User: This nanobody covers a surface of strands and loops on a DUF1905 domain-containing protein, where aromatic side chains lie among charged ones.

Target: MDFSFSGEIWIFAGGGSWYFITLPHDLADEIQARSAGQTRGFGSIRVQAQIGTTTWSTSLFRDKKSASYILPLKKEVRLSQKLKAGQSVKVKFSLTEL

Starting nanobody: EVKLVESGGGLVQPGGSLRLSCAASGSISDLLAMGWYRQTPGKQRDLVADIKSWNQLNYGDSVKGRFTISRDNTKNTVYLQMNSLKPEDTAVYYCYGHDLSIRDYWGQGTQVTVSS

A model of the two together, with the target as the first chain:
Amino acid sequence: MDFSFSGEIWIFAGGGSWYFITLPHDLADEIQARSAGQTRGFGSIRVQAQIGTTTWSTSLFRDKKSASYILPLKKEVRLSQKLKAGQSVKVKFSLTEL
Amino acid sequence: EVKLVESGGGLVQPGGSLRLSCAASGSISDLLAMGWYRQTPGKQRDLVADIKSWNQLNYGDSVKGRFTISRDNTKNTVYLQMNSLKPEDTAVYYCYGHDLSIRDYWGQGTQVTVSS
Repeated sequence: MDFSFSGEIWIFAGGGSWYFITLPHDLADEIQARSAGQTRGFGSIRVQAQIGTTTWSTSLFRDKKSASYILPLKKEVRLSQKLKAGQSVKVKFSLTEL
Repeated sequence: EVKLVESGGGLVQPGGSLRLSCAASGSISDLLAMGWYRQTPGKQRDLVADIKSWNQLNYGDSVKGRFTISRDNTKNTVYLQMNSLKPEDTAVYYCYGHDLSIRDYWGQGTQVTVSS
């Protein structure tokens, strides 16, 4: 995995529960530079992500409010690693479609 | 597993308005983003507008200030209000969706024609 960071899991509760982790700004700037001109629909960047022993395919999304990227945590990953909102977790990832 | 159905296209004069609808059905609980792309013959699909599950909105530069995207979560439907239409807005408009497993979904497309 090319990249690693730790972040706090947060929830957006509008219409359902959506779980995210926000990238640190210095890492977000590096990702933006590396992906310039290569983003897919909705400004997303495809990644292979890892938390603990669980690896999955997902996307980073540009988040205007934080001026960074956010990583969504789908239910099966949260159940596998027993992830909860407010928890700080180490995330590893690699860009997959540059 | 996700089905997207557009409606509301048609013929309109310059300066007019149309409202497009896209109803989503099926396994929609992981549908993180919905929006609209448009395509003219011989060109790639261009982003028109999208709305994310955390209510963030994005617009293509050529439609900012004229088009508004919105969502009704009780109907799982996304709307595109298109005002001040110009001939260059003529295209096939496609509903688009993206889920948490990086699957992309496309509707069948609806024609919008802006012409005198």

How are substitutions judged?

Reply: Every structure and outcome here is computed, so none reflects a measured affinity. Each step is compared with the best design so far. Numbering is sequential along each chain, without an antibody scheme, and residues are the nanobody's unless marked as the target's.

User: What does D50→F do in CDR2?

Reply: It comes out behind in the prediction. Either side chain rests against target F42, but Y37 and N58 lose hydrogen bonds to the target, and K52 leaves target F61. The ring may crowd its neighbours.

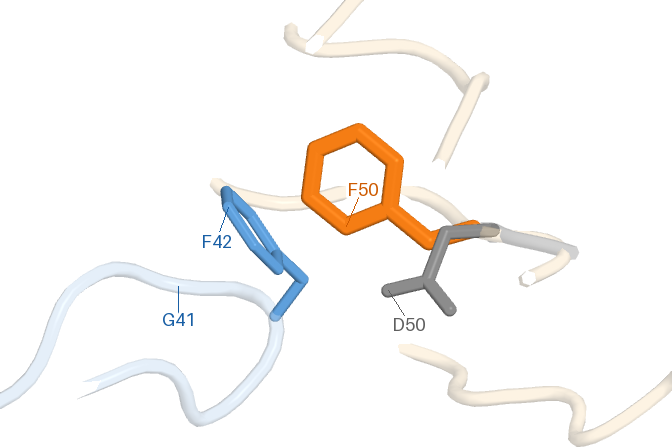
D50→F beside target G41 and F42, with the old side chain gray, the new one orange and target residues blue. Here and below, any dashes link polar atoms that lie close in one sampled model; the text follows the consensus of the predictions, so the two can differ.

User: And D50→G?

Reply: The modelled interaction gets weaker. Glycine hardly reaches target F42, and although framework L47 gains contact there, the same hydrogen bonds disappear. Aspartate seems to support its surroundings better than either size extreme.

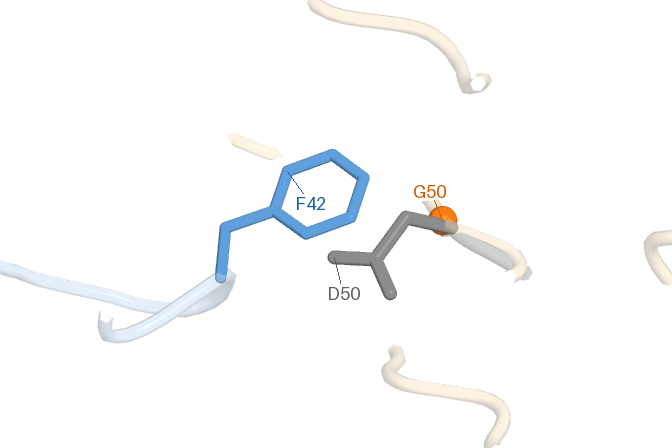
D50→G beside target F42.

User: What about S101→T in CDR3?

Reply: The prediction puts it behind. Serine grazes target K74, and threonine grazes target S57 too. Such faint contacts don't explain the loss.

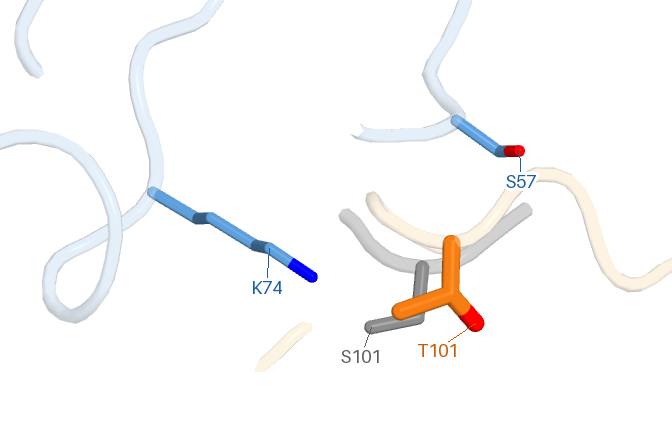
S101→T with target S57 and K74.

User: How does G35→F/Q56→K/H98→K fare?

Reply: It falls far behind, with no reliable placement predicted. Originally, G35 lies near target F42, Q56 hydrogen-bonds to the target backbone at R62 and K64, and H98 contacts target F42, S59 and F61. Added bulk or positive charge could be responsible.

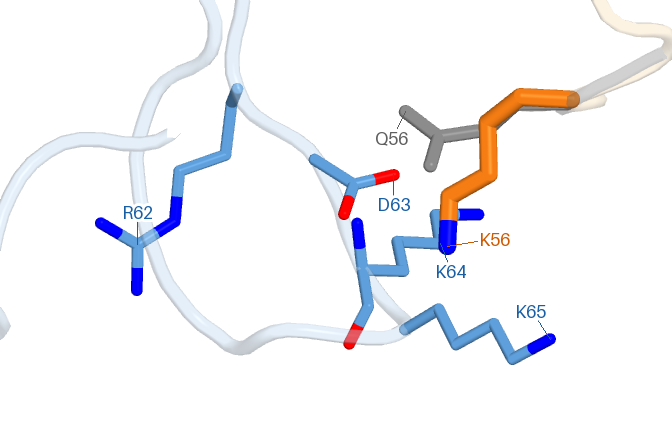
Q56→K, overlaid on the earlier pose, near target R62, D63 and K64.

User: What happens with D30→Y/A33→R in CDR1?

Reply: The modelled interaction gets much weaker, and the pose becomes uncertain. D30 only skims target W18, whereas A33 sits against target F42, where a long, charged arginine may not fit.

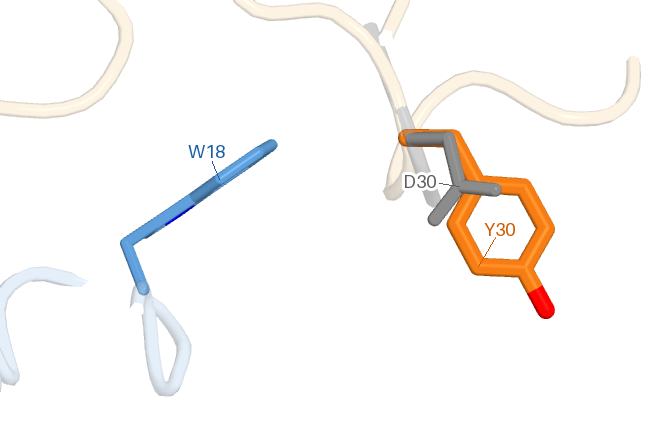
D30→Y, overlaid on the earlier pose, near target W18.

User: And L100→F/I102→V in CDR3?

Reply: This pair comes out behind in the prediction. Position 100 still meets target W18, P72 and K74, and position 102 still meets target R46, S57 and T58. W54 loses its hydrogen bond to target D63, but neither substitution can be singled out.

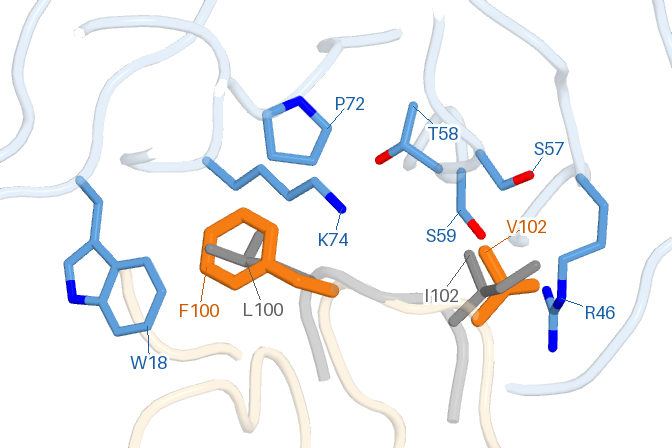
L100→F/I102→V with target W18, R46, S57, T58, P72 and K74.

User: What about L57→I/Y96→F?

Reply: The prediction is about level, so neither is kept. Position 57 hydrogen-bonds to target K64 through its backbone, which isoleucine preserves. Position 96 and Y37 lose contacts with target F42, suggesting these are dispensable.

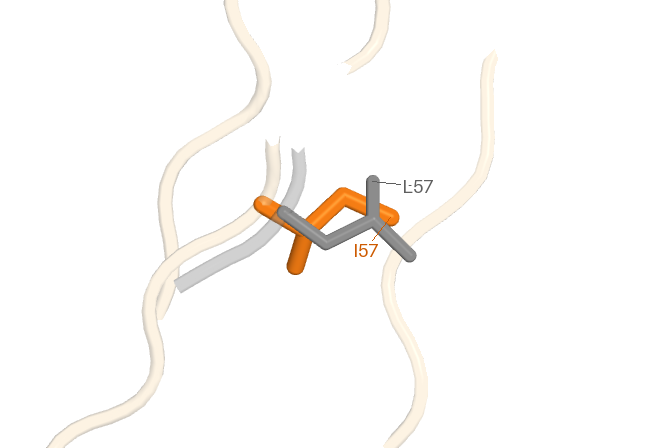
L57→I, with no target residue close enough to draw.

User: What does D30→Y do alone?

Reply: It weakens the modelled interaction. Tyrosine merely brushes target W18 and E76, leaving the cause unclear. The milder loss suggests that A33→R contributes to the earlier pair's collapse.

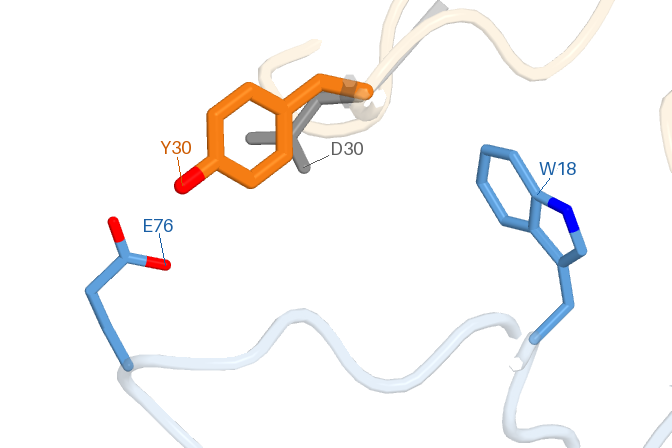
D30→Y with target W18 and E76.

User: And D30→E?

Reply: The modelled interaction is essentially unchanged, and the starting design stays. The longer acid skims target W18, K74 and K75 without forming a salt bridge, while L32 loses contact with target W18 and Y37 loses its hydrogen bond.

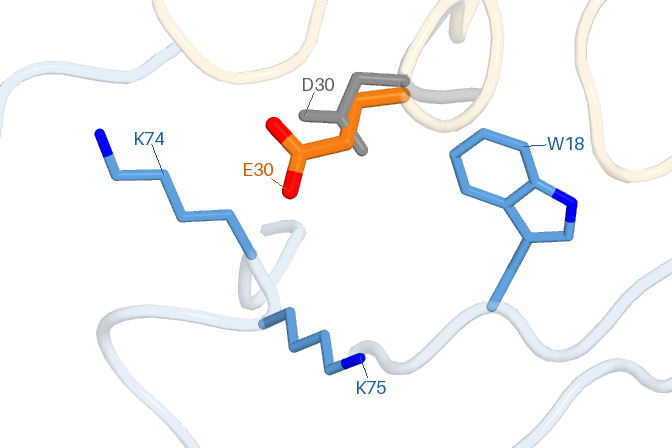
D30→E with target W18, K74 and K75.

User: How about G35→A/Q56→T?

Reply: It lands behind in the prediction. Alanine settles against target F42, but threonine loses glutamine's hold on the target backbone, and Y37, W54 and L57 also lose hydrogen bonds. Threonine may be too short, though its effect isn't isolated.

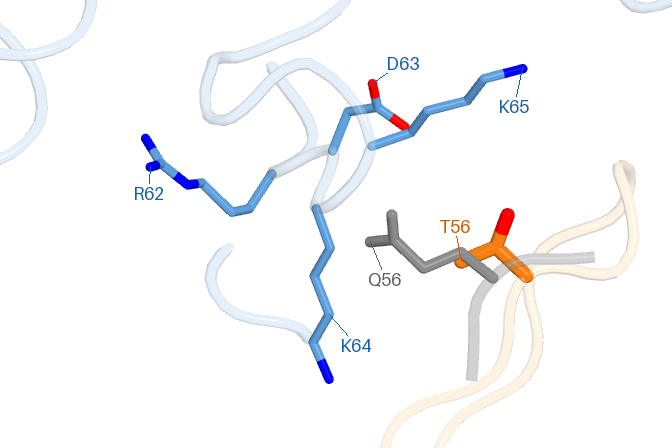
Q56→T near target R62, D63 and K64.

User: What comes of L100→E/S101→D?

Reply: It comes out ahead in the prediction and becomes the best design so far. E100 gives up target P72 but still lies against target W18 and K74. D101 forms a salt bridge with that lysine, which serine only grazed, and L32 gains target F20. Complementing the lysine's positive charge plausibly helps.

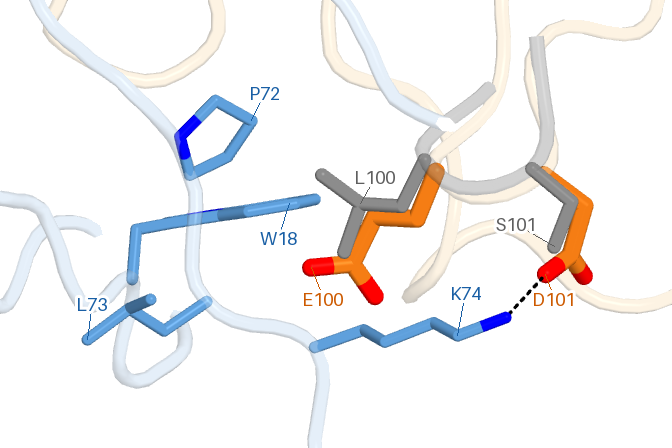
L100→E/S101→D with target W18, P72 and K74.

User: From there, what does L32→V/Q56→R/D101→V do?

Reply: The modelled interaction becomes far weaker, without a dependable pose. The substitutions disturb L32's hydrophobic fit against target W18, F20, F61 and P72, Q56's hydrogen bonding and D101's salt bridge all at once, so any could matter.

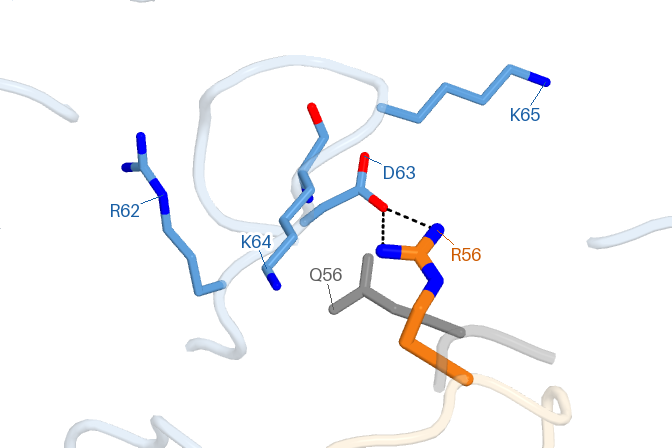
Q56→R near target R62, D63 and K64.

User: And S53→D/N58→G in CDR2?

Reply: That pair trails in the prediction. D53 adds a hydrogen bond to target W18, but glycine drops N58's bond to target K64. L47 gains target contacts while L32 and A33 lose some, and the losses apparently outweigh the gains.

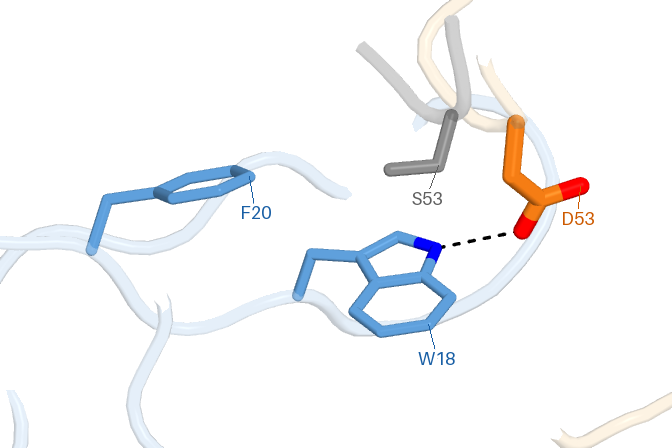
S53→D with target W18 and F20.

User: What about W54→T?

Reply: It comes out far behind in the prediction. Tryptophan nestles among target F12, F20, F61 and I70 and hydrogen-bonds to target D63. Threonine reaches only the first two, probably leaving this hydrophobic pocket underfilled.

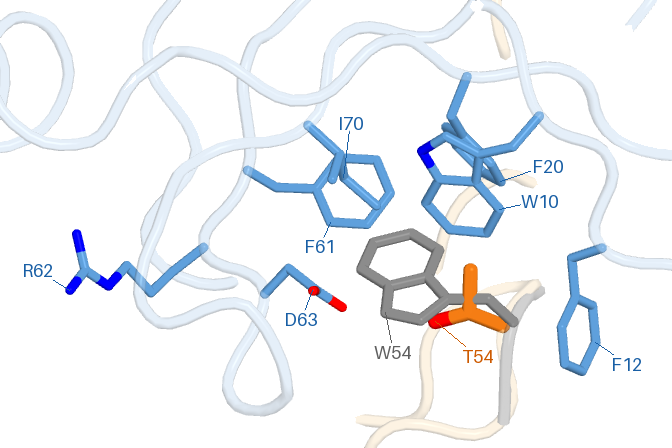
W54→T among target F12, F20, F61, D63 and I70.

User: And W54→M/I102→S?

Reply: The modelled interaction again gets much weaker. Methionine reaches target F12, F20 and I70 but misses target F61 and D63. Serine adds hydrogen bonds to target R46, T58 and S59, which seemingly cannot compensate for replacing both larger side chains.

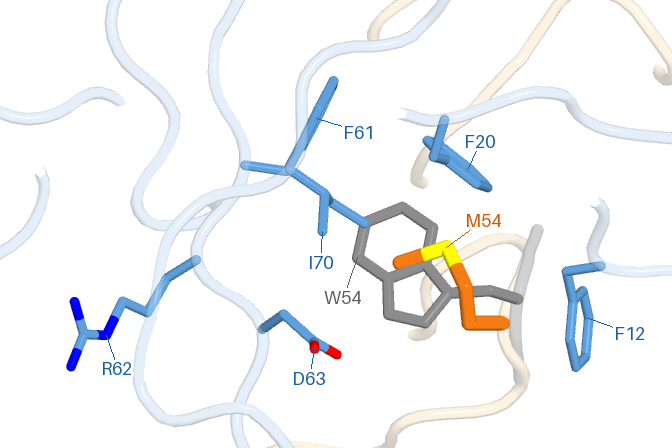
W54→M among target F12, F20, F61, D63 and I70.

User: How does D101→T fare?

Reply: It falls behind in the prediction. The salt bridge to target K74 vanishes, threonine finds no lasting contact, and E100 leaves target W18. This single substitution supports a role for aspartate's charge.

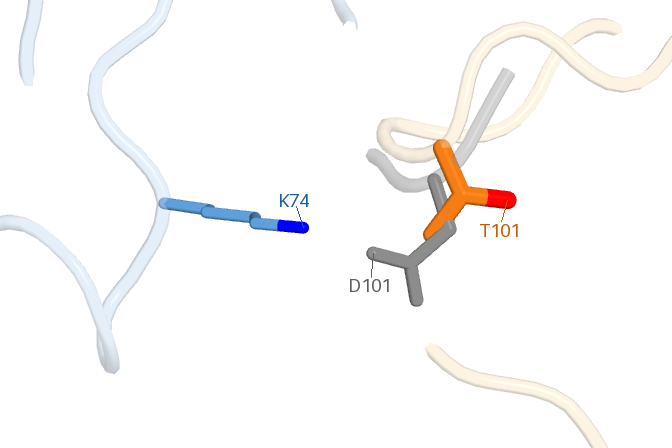
D101→T beside target K74.

User: What happens with A33→V/M34→A/I102→L?

Reply: The modelled interaction gets much stronger, and all three carry forward. V33 reaches target F61 as well as F42, position 34 has no stable target contact either way, and L102 keeps isoleucine's partners. K52 and H98 leave target F61, while N58 switches its hydrogen bond from target K64 to the backbone of target G41. A snugger hydrophobic fit is plausible, but no single substitution can take the credit.

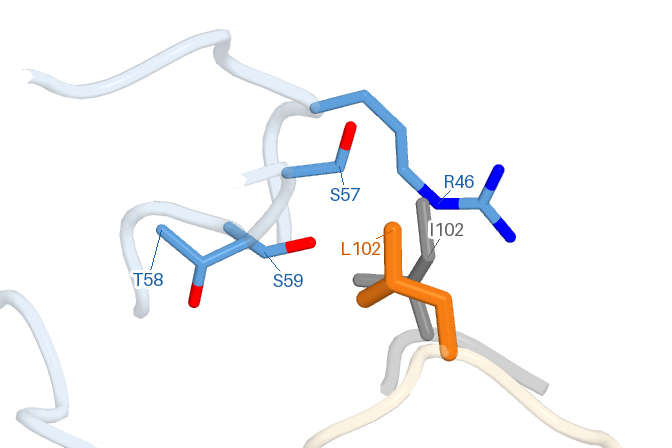
I102→L with target R46, S57, T58 and S59.

User: And K52→Q in CDR2?

Reply: It comes out ahead in the prediction and is kept. Lysine lies against target F42 and hydrogen-bonds to its backbone, whereas glutamine only brushes target F61 and R62. L47 and N58 take over from V33 and Y96 at target F42, and N58's hydrogen bond returns to target K64. Removing a positive charge near basic target residues may help, though the contacts don't settle it.

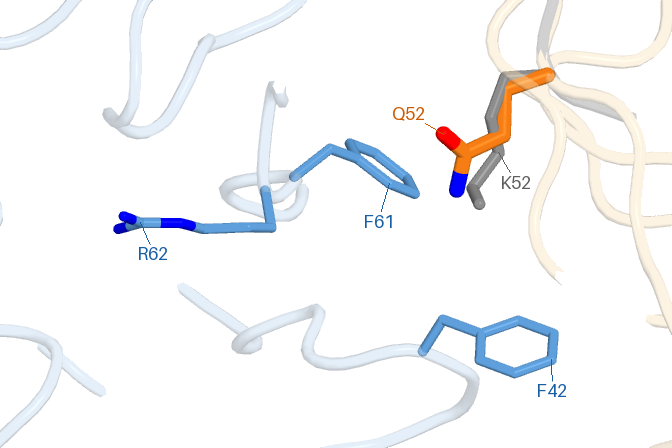
K52→Q with target F42, F61 and R62.

User: What about L32→I/W54→L/L57→Y?

Reply: The prediction puts it far behind and yields no trustworthy pose. Replacing W54 is a likely cause, given the other variants there, but altering L32's hydrophobic fit or enlarging position 57 could contribute.

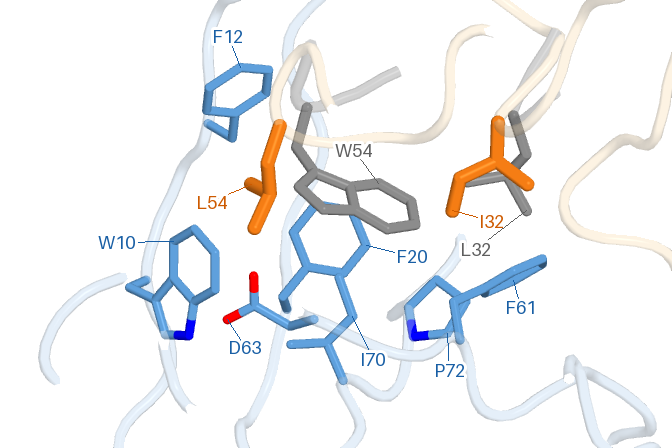
L32→I/W54→L among target F12, F20, F61, I70 and P72.

User: Which design is best overall?

Reply: The one carrying A33→V/M34→A/K52→Q/L100→E/S101→D/I102→L, which comes out far ahead of the start and has a confidently predicted interface.

Final nanobody: EVKLVESGGGLVQPGGSLRLSCAASGSISDLLVAGWYRQTPGKQRDLVADIQSWNQLNYGDSVKGRFTISRDNTKNTVYLQMNSLKPEDTAVYYCYGHDEDLRDYWGQGTQVTVSS

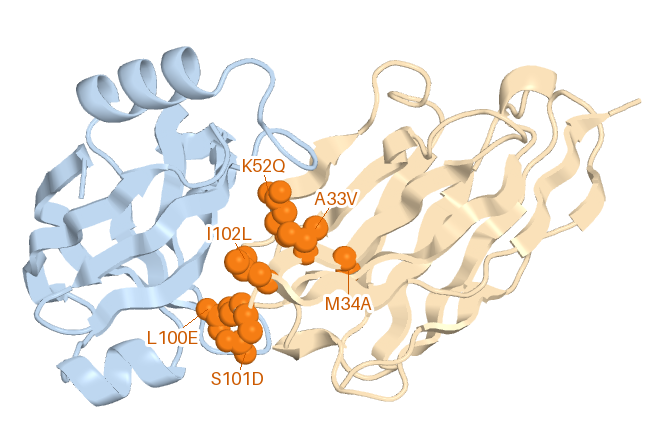
The final complex, with the target pale blue, the nanobody pale orange and substituted side chains as orange spheres.

User: What does this target want from a binder?

Reply: The predictions favor hydrophobic side chains on its aromatic patch: tryptophan at 54, both filling space and hydrogen-bonding to target D63, with leucine at 32 and valine at 33 against target F61. Around that core they favor Q56 and N58 for hydrogen bonds, aspartate at 50 beside target F42, and neutral glutamine over lysine at 52. In CDR3, they favor acids facing target K74, especially D101, and leucine at 102 against target R46, S57 and T58. V33, A34 and L102 are supported only as a group.

They disfavor shrinking W54, neutralizing D101, tyrosine at 30, and phenylalanine or glycine at 50. Arginine at 33 and replacements of Q56 also look risky, although that evidence comes from combined substitutions.